Client: My target is the probable ribosomal RNA small subunit methyltransferase A from Pyrobaculum aerophilum: MKRRRLAQHFLRDPSVAEYIAGLVPSGLDVIEVGPGAGALTIPLAKRSKTVYAIEIDKALAERLRGIAPPNVVIIVGDALEVEWPRADFFVSNVPYSITSPLLFKLIRHRLPAVLTIQREVAERLVARPGSEDYGRLTVAVQCFYDVEILRVLPPYVFDPPPKVYSAVVRLMPKAPCVDNFDEFEKFSAWLFSARRKTLRRLKLADSTKRVYQLTLEELVELFKRHKA

The starting binder is a nanobody: QVQLVESGGGLVQAGGSLRLSCAASGRTSSISRMAWFRRAPGKEREFVAAIFWDDGFTYYTDSVKGRFTISRDHAKNTVSLQMNSLRPEDTAVYYCAAEDLSDLLSDEFDSWGQGTRVTVSA

This is the structural model for those sequences.
Amino acid sequence: MKRRRLAQHFLRDPSVAEYIAGLVPSGLDVIEVGPGAGALTIPLAKRSKTVYAIEIDKALAERLRGIAPPNVVIIVGDALEVEWPRADFFVSNVPYSITSPLLFKLIRHRLPAVLTIQREVAERLVARPGSEDYGRLTVAVQCFYDVEILRVLPPYVFDPPPKVYSAVVRLMPKAPCVDNFDEFEKFSAWLFSARRKTLRRLKLADSTKRVYQLTLEELVELFKRHKA
Amino acid sequence: QVQLVESGGGLVQAGGSLRLSCAASGRTSSISRMAWFRRAPGKEREFVAAIFWDDGFTYYTDSVKGRFTISRDHAKNTVSLQMNSLRPEDTAVYYCAAEDLSDLLSDEFDSWGQGTRVTVSA
């Protein structure tokens, strides 16, 4: 039995699909994760050199094969497990249950991306120091990407509709704040488990700033000292 | 949902050893790290040790470095804490905790066990 860890809400609104596809520059090799019935795949393929559609559900993959244009290459498998083909851009209507691990894999590939994710997650990705939403995931992504919320989507644009709003976010690679994502992520995980403690109380610096108030630059400086 | 059950607590003399175990069940596929915390009588719960599930990277609070070793067993979905050179100040209830990266609402550990008591006599 294939393990199915995905809560799936398929994009059904054609105008939203056209909007998302239009955010991807034309003529590129594109990875699409979770194509489902192909609502985004088809308009994406019209603009792209190649679309690598990664789909875990064999039945959905076969249905897509029957309608997909010739430049769509269907890969049956778990996007978290399979090796991604070389590509220029990443697109996904992300299943909510895999958002964090998919983001971490995307960081390791450094691809520019357009994602549809839960609105709460999107707000966390763009959060500023000191805000309620600012945390470990925020700094992991912002270290490698400029993140922008482009549009908030109501539940009815999906079938079945989710219980919450979604957001279309754009992630554009930037010069990374650290050389080693895995080491920085582990440091951040440790530090943010004490998000409300001051640096003085944690004996990390003579400062009354709390962990959740630290800018990315300040976190990187602490990380470098911790490594040394 | 992940359920955590600790075992292995007990009474031990100072200088002795104990091994704690924590079995994880339920939806374990998205566990990113597991940890041990402890609460001594009249004190706040404090961090002891953690291990990242995928690559086995570990970190410890300073007072247990060199004495305690955290480890994991993927096949059994367990994390263990080998506690050597025990001191009376190690006396506490030890709690297992698990972090689930699919839950993006908190920086904190998502699941907690009921705890197992460790008593170190002088």
């Amino acid at each position: 039995m294939k393990r199915r860890r995905l809560a799936q809400h398929f994009l059904r609104d054609p105008s939203v699909a056209e909007y998302i596809a239009g955010l991807v520059p034309s003529g590129l090799d594109v990875i699409e994760v979770g194509p489902g019935a192909g609502a985004l795949t088809i308009p994406l393929a019209k603009r792209s050199k190649t679309v690598y559609a990664i789909e875990i559900d064999k039945a959905l993959a076969e249905r897509l094969r029957g309608i997909a244009p010739p430049n769509v290459v269907i890969i049956v498998g778990d996007a978290l497990e399979v090796e991604w083909p070389r590509a220029d851009f990443f697109v996904s209507n992300v299943p909510y249950s895999i958002t964090s691990p998919l983001l971490f894999k995307l960081i390791r590939h450094r691809l520019p991306a357009v994602l549809t994710i839960q609105r709460e997650v999107a707000e966390r990705l763009v959060a500023r120091p000191g805000s309620e939403d600012y945390g470990r995931l925020t700094v992991a992504v912002q270290c490698f990407y400029d993140v922008e919320i482009l549009r908030v989507l109501p539940p009815y644009v999906f079938d079945p509709p989710p219980k919450v709003y979604s957001a279309v976010v754009r992630l554009m690679p930037k010069a990374p704040c650290v050389d080693n994502f895995d080491e920085f992520e582990k440091f951040s995980a440790w530090l943010f488990s004490a998000r409300r403690k001051t640096l003085r109380r944690l004996k990390l610096a003579d400062s009354t700033k709390r962990v959740y108030q630290l800018t990315l630059e300040e976190l990187v400086e602490l990380f470098k000292r911790h490594k040394a | 949902q992940v359920q955590l059950v600790e075992s292995g607590g007990g009474l031990v003399q100072a200088g002795g050893s104990l091994r704690l175990s924590c079995a994880a069940s339920g939806r374990t596929s998205s566990i990113s790290r597991m940890a041990w915390f402890r609460r001594a009588p009249g004190k706040e719960r404090e961090f002891v040790a953690a291990i990242f599930w995928d690559d086995g990277f570990t970190y410890y609070t300073d007072s247990v470095k060199g004495r305690f070793t955290i480890s994991r067993d993927h096949a059994k979905n367990t994390v263990s804490l080998q506690m050597n050179s025990l001191r009376p100040e190690d006396t506490a209830v030890y709690y297992c905790a698990a972090e689930d990266l699919s839950d993006l609402l908190s920086d904190e550990f998502d699941s907690w066990g009921q705890g197992t008591r460790v008593t170190v006599s002088a």

What is the site like?

Consultant: It is mostly helical. The target offers nonpolar side chains such as Phe104, Val121, Leu137 and Trp190, basic ones such as Arg124, Arg136, Lys186 and Arg195, and the acidic Glu120 and Glu185. Numbering runs sequentially along each chain, with no antibody scheme. Every structure and every effect on binding here is a computed judgment from a model of the interface, not a measurement.

Client: What does S106H do in the binder's CDR3 loop?

Consultant: It ranks just as poorly as the start. Histidine offers a larger polar side chain than serine, but neither version is placed reliably on the target. The starting sequence remains the working design.

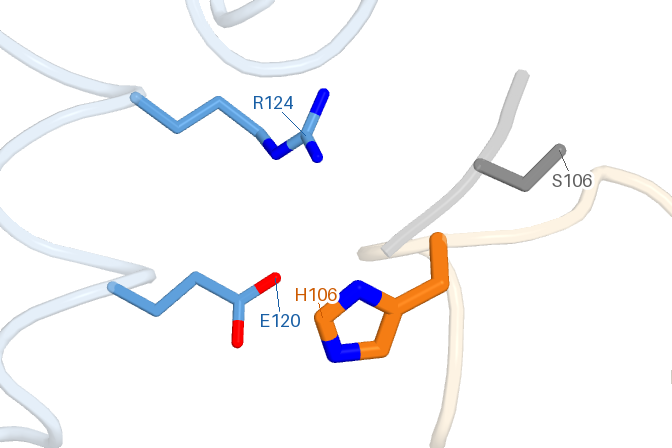
S106H near target Glu120 and Arg124, with the old side chain gray, the new one orange and target residues blue. Here and below, any dashes link polar atoms that lie close in one sampled model; some don't hold up in repeat predictions, and the text doesn't count them.

Client: And E108Y, further along CDR3?

Consultant: The ranking does not move. Trading an acid for an aromatic ring leaves the binding arrangement uncertain, so the binder keeps Glu108.

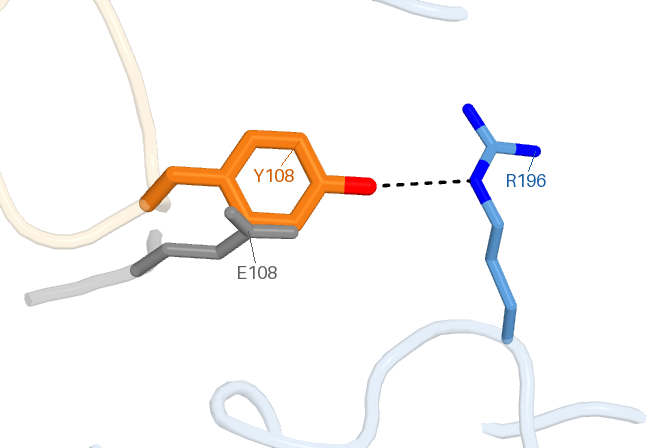
E108Y, shown with target Arg196.

Client: What about its neighbor, D107H?

Consultant: Predicted binding is equally poor. The mutation removes a negative charge, but no dependable contacts emerge, and it is set aside.

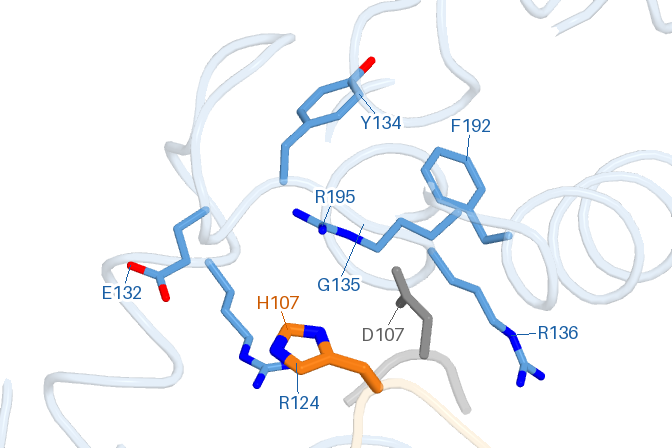
D107H among target residues including Arg136, Phe192 and Arg195.

Client: How does S32N fare in CDR1?

Consultant: This mutant ties with the start. An amide replaces a small hydroxyl group without settling where the nanobody sits, and the working design stays the same.

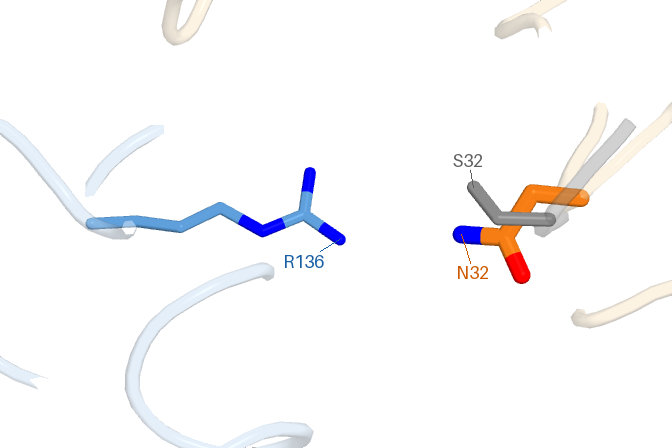
S32N, shown with target Arg136.

Client: Suppose R27D and S32E in CDR1 come with L104D in CDR3.

Consultant: Together they rank no higher or lower. Added acids might seem suited to the target's basic residues, yet the model finds no convincing placement. None is kept.

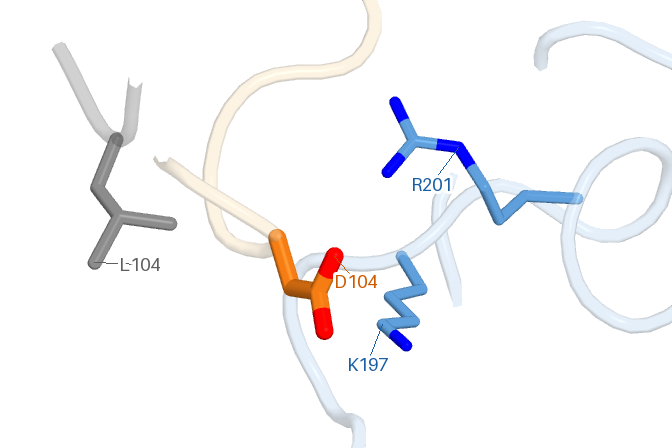
L104D with target Lys197 and Arg201, the earlier binder superimposed on the new pose.

Client: What about F57W in CDR2, with S102T and L104I in CDR3?

Consultant: Again, predicted binding is unchanged. These swaps alter size or branching while preserving each side chain's general character. The interface stays undefined, and all are dropped.

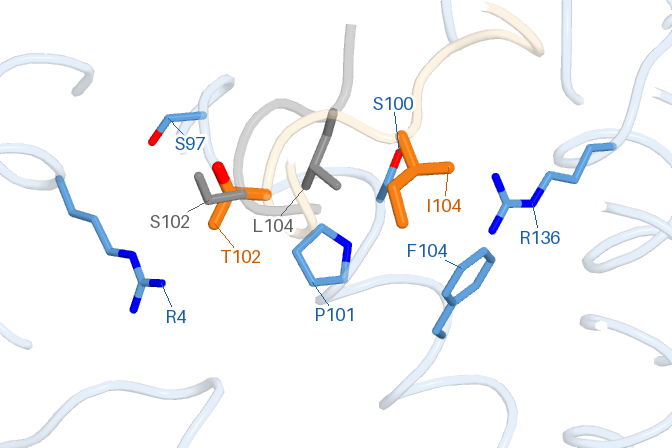
L104I and S102T with target Ser100, Pro101, Phe104 and Arg136, the earlier binder superimposed.

Client: And L104N, L105W and D107I, all in CDR3?

Consultant: That combination ranks level with the start. It redistributes polar and hydrophobic groups along the loop but yields no trustworthy contacts, so the original sequence stands.

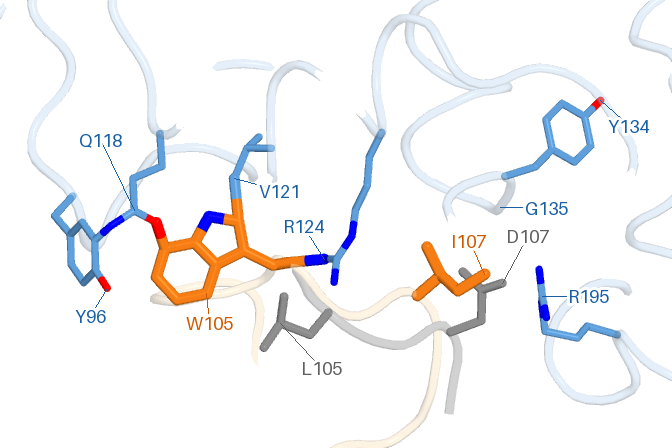
D107I and L105W with target residues including Val121, Arg124 and Arg195.

Client: What does L101E do in CDR3?

Consultant: It ranks slightly higher and enters the working design. A hydrophobic side chain becomes an acid, but the placement is uncertain both before and after, so contacts cannot explain the gain.

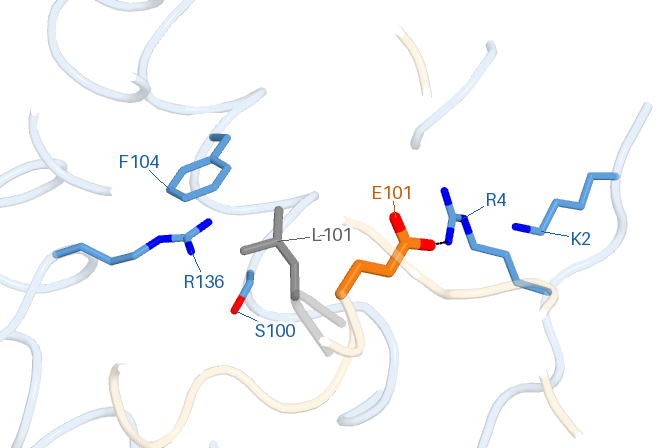
L101E with target Lys2, Arg4, Ser100, Phe104 and Arg136.

Client: On that background, what about D107W?

Consultant: It is predicted to impair binding, so the binder retains Asp107. A bulky ring replaces a small acid in CDR3, but with neither complex reliably modelled, the cause is unclear.

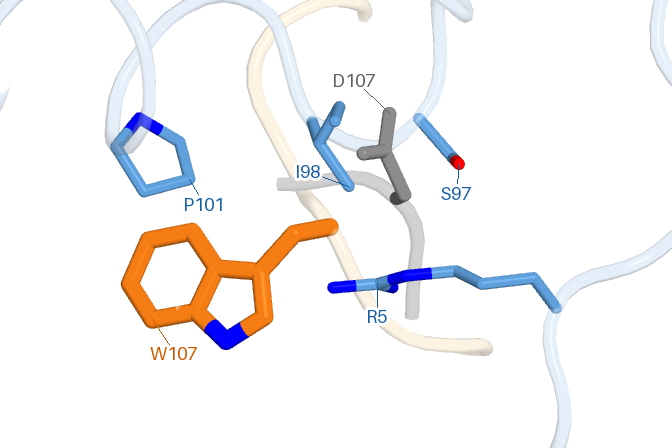
D107W with target Arg5, Ser97, Ile98 and Pro101, the earlier binder superimposed.

Client: And L105I, in the same loop?

Consultant: This mutation is predicted to improve binding and is carried forward. With Leu105 the binder has no dependable placement, whereas Ile105 nestles against target Val121 and Leu137 and makes a backbone hydrogen bond to target Ser100. Isoleucine is the same size as leucine but branches closer to the backbone, so its shape may suit this nonpolar patch or help steady the loop.

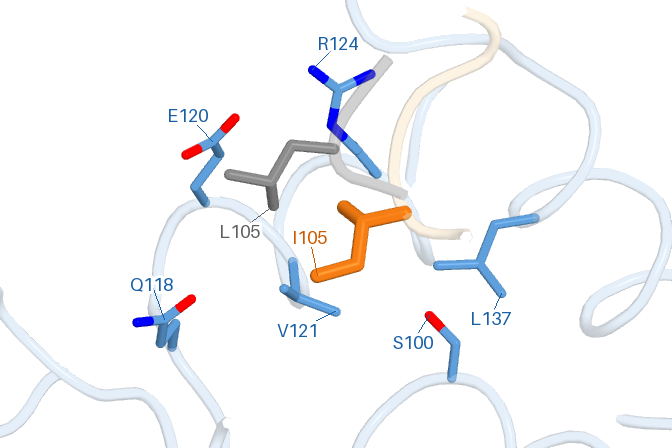
L105I with target residues including Ser100, Val121 and Leu137.

Client: What happens if binder position 101 changes again, with E101Y?

Consultant: The mutant ranks slightly lower, and Glu101 stays. The glutamate only grazes target Ser100 and Pro101, while tyrosine rests against target Pro101 and Phe104.

The nanobody also shifts. Its Ser29 gains packing and a hydrogen bond with target Arg3, and its Phe52 meets target Ala189. Meanwhile binder Arg33 loses its packing against that alanine, binder Phe47 leaves target Trp190, and binder Leu104 loses its backbone hydrogen bond to target Ser100. Those losses may just outweigh the gains.

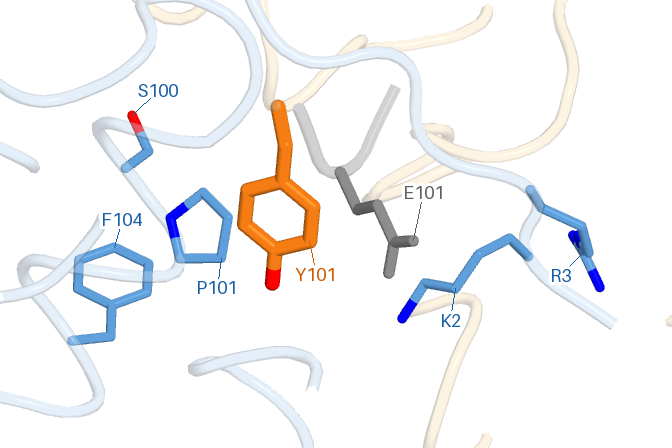
E101Y with target Lys2, Arg3, Ser100, Pro101 and Phe104.

Client: How does S106H fare in the present working design?

Consultant: It is predicted to destabilize the complex and is not adopted. Binder Ser106 has only glancing contact with target Arg124 and Arg136, whereas histidine hydrogen bonds to target Glu120 and Arg124 and lies against the latter. Binder Ile105 also reaches that arginine, and binder Tyr59 gains a hydrogen bond to the backbone of target Trp190.

However, hydrogen bonds disappear between binder Arg33 and target Ser193, and between the binder's Leu104 backbone and target Ser100. Accommodating histidine in this background may cost more than its new contacts return.

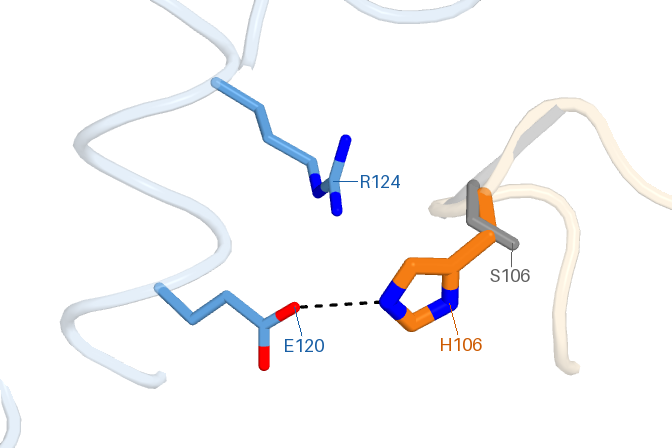
S106H beside target Glu120 and Arg124.

Client: What about F57V in CDR2 together with L104R and S106H in CDR3?

Consultant: This set is predicted to boost binding greatly, and the mutant becomes the working design. Binder Leu104 sits against target Ser100, Phe104 and Arg136. Arginine preserves the phenylalanine contact and the backbone hydrogen bond to that serine, and adds a salt bridge to target Glu185, although it lies near the like charge of target Arg136. Its long stem and charged tip plausibly suit this mixed surface.

Where serine makes little contact, binder His106 hydrogen bonds to target Glu120, leans on target Arg124 and forms a backbone hydrogen bond to target Arg136. Binder Phe57 packs against target Lys186, while valine has no lasting contact. Binder Asp54 now forms a salt bridge to that lysine, perhaps because the ring is out of the way.

Elsewhere, binder Tyr59 reaches target His226, a backbone hydrogen bond to target Ser100 passes from binder Ile105 to Glu101, and binder Arg33 loses its bond to target Ser193. The mutations arrive together, so none can take the credit alone.

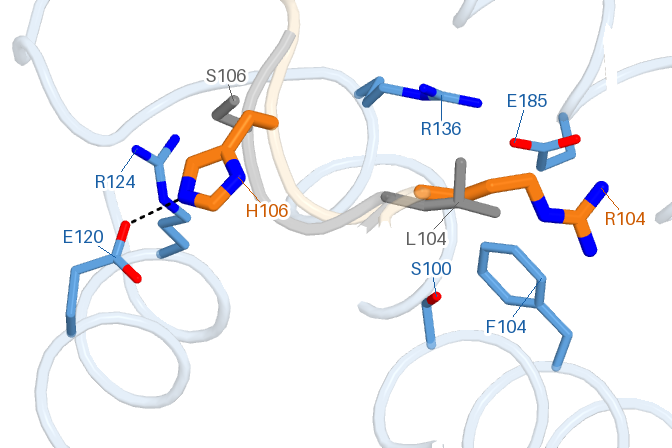
L104R and S106H with target Ser100, Phe104, Glu120, Arg124, Arg136 and Glu185.

Client: From there, what does R104G do?

Consultant: It ranks far lower, so the binder keeps Arg104. Glycine has no side chain to reach target Glu185 or cover target Phe104, and the nanobody is no longer reliably placed. Leucine supports a defined complex in an earlier background without that salt bridge, so lost packing or extra loop flexibility probably contributes.

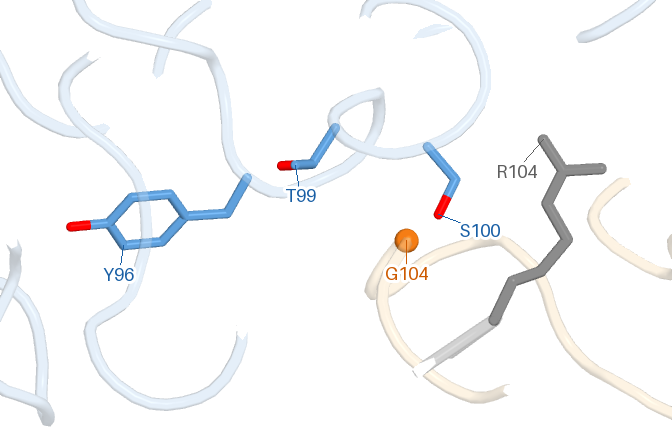
R104G with target Tyr96, Thr99 and Ser100, the earlier binder superimposed.

Client: And D55Y, in CDR2?

Consultant: It is predicted to diminish binding sharply and is discarded. Binder Asp55 forms a salt bridge with target Lys186, which a neutral, bulky tyrosine cannot reproduce. The mutant has no credible docking arrangement, suggesting that this charge pair helps anchor CDR2.

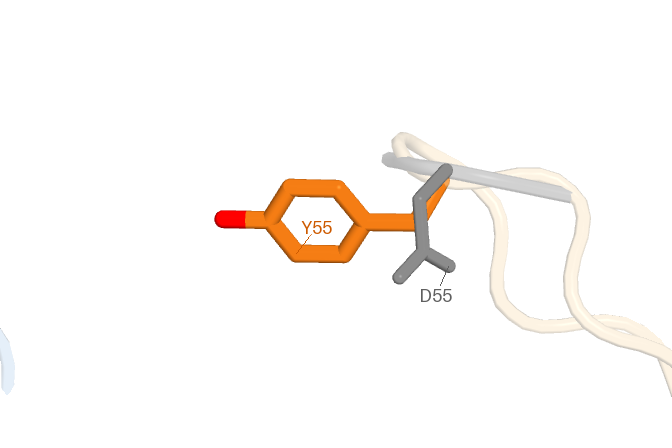
D55Y with the earlier binder superimposed and no target residue near enough to draw.

Client: Back in CDR3, what about H106D?

Consultant: The mutation is predicted to destabilize the complex severely, and the binder retains His106. Histidine's contacts with target Glu120, Arg124 and Arg136 give way to an uncertain placement. Despite the nearby arginines, aspartate may be repelled by that glutamate, and it lacks histidine's ring and hydrogen bond donor.

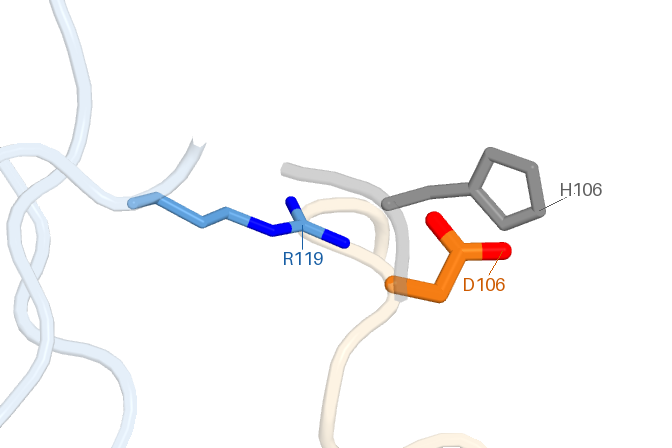
H106D with target Arg119, the earlier binder superimposed.

Client: How does H106E compare with the working design?

Consultant: It also ranks far lower, with no reliable interface, and is not kept. Glutamate reaches further than aspartate but carries the same charge. Since neutral serine permits a defined complex earlier, the likely problem is an acid facing target Glu120, beyond simply losing histidine's contacts.

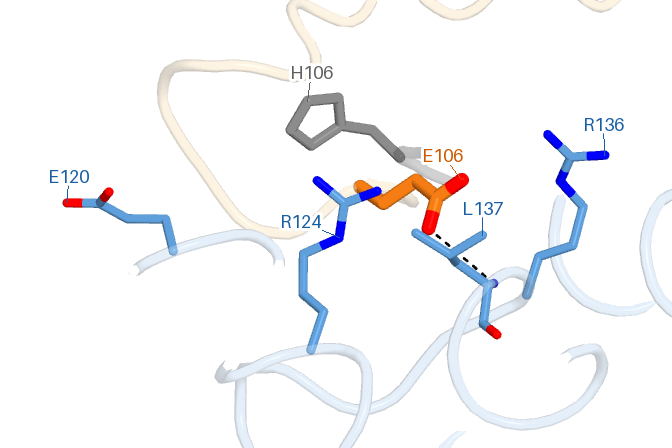
H106E with target Glu120, Arg124, Arg136 and Leu137.

Client: What does Y59M do in CDR2?

Consultant: It is predicted to impair binding greatly, so Tyr59 stays in the binder. That tyrosine lies against target Lys186, Phe187, Trp190 and His226, while the methionine mutant cannot be positioned with confidence. A slender, flexible chain is probably a poor substitute for a broad ring on this largely aromatic patch.

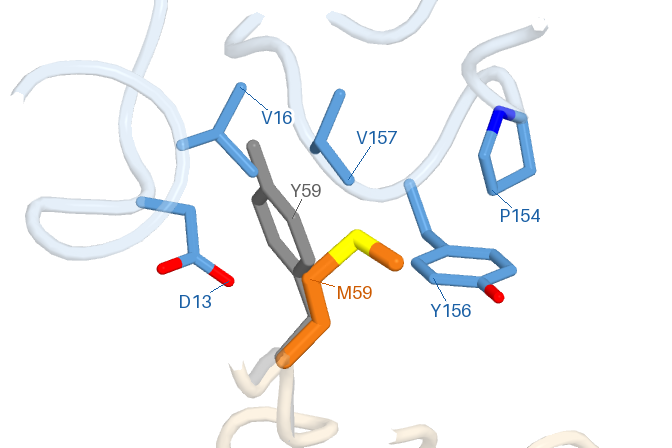
Y59M with target Asp13, Val16, Pro154, Tyr156 and Val157, the earlier binder superimposed.

Client: Which design ranks highest overall?

Consultant: The one carrying F57V, L101E, L104R, L105I and S106H. It ranks far higher than the start and has a confidently predicted interface. Its sequence is: QVQLVESGGGLVQAGGSLRLSCAASGRTSSISRMAWFRRAPGKEREFVAAIFWDDGVTYYTDSVKGRFTISRDHAKNTVSLQMNSLRPEDTAVYYCAAEDESDRIHDEFDSWGQGTRVTVSA

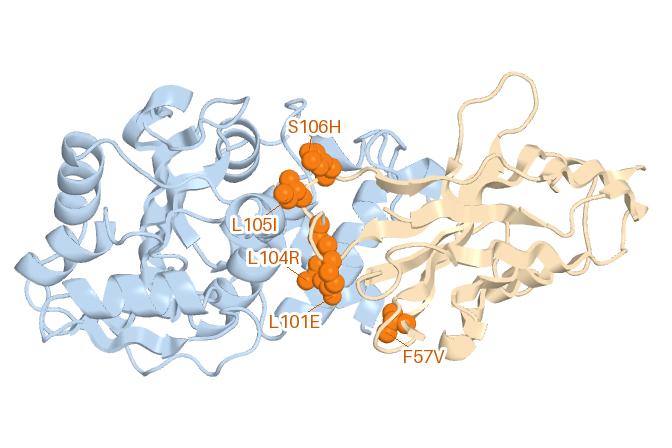
The whole final complex, with the target pale blue, the binder pale orange and side chains that differ from the start as orange spheres.

Client: So what does this target want from a binder?

Consultant: The predictions favor a CDR3 whose backbone hydrogen bonds to target Ser100 and whose side chains match a mixed surface. That means a long, positive Arg104 for target Phe104 and Glu185, a branched, hydrophobic Ile105 for target Val121 and Leu137, and His106 for target Glu120 and Arg124. The histidine is favored only in the company of F57V and L104R. Binder Glu99 and Asp107 supply acids for target Arg136 and Arg195, respectively.

In CDR2, they favor acidic Asp54 and Asp55 around target Lys186, and aromatic Tyr59 against the patch around target Trp190. In the framework, binder Phe47 meets that tryptophan and binder Asp62 pairs with target Lys203, though no mutant tests either.

They argue against glycine at binder position 104, acids at 106, tyrosine at 55, methionine at 59 and tryptophan at 107. They also caution against adding local contacts at the expense of those elsewhere, since a side chain that looks better engaged can still leave the whole design ranking lower.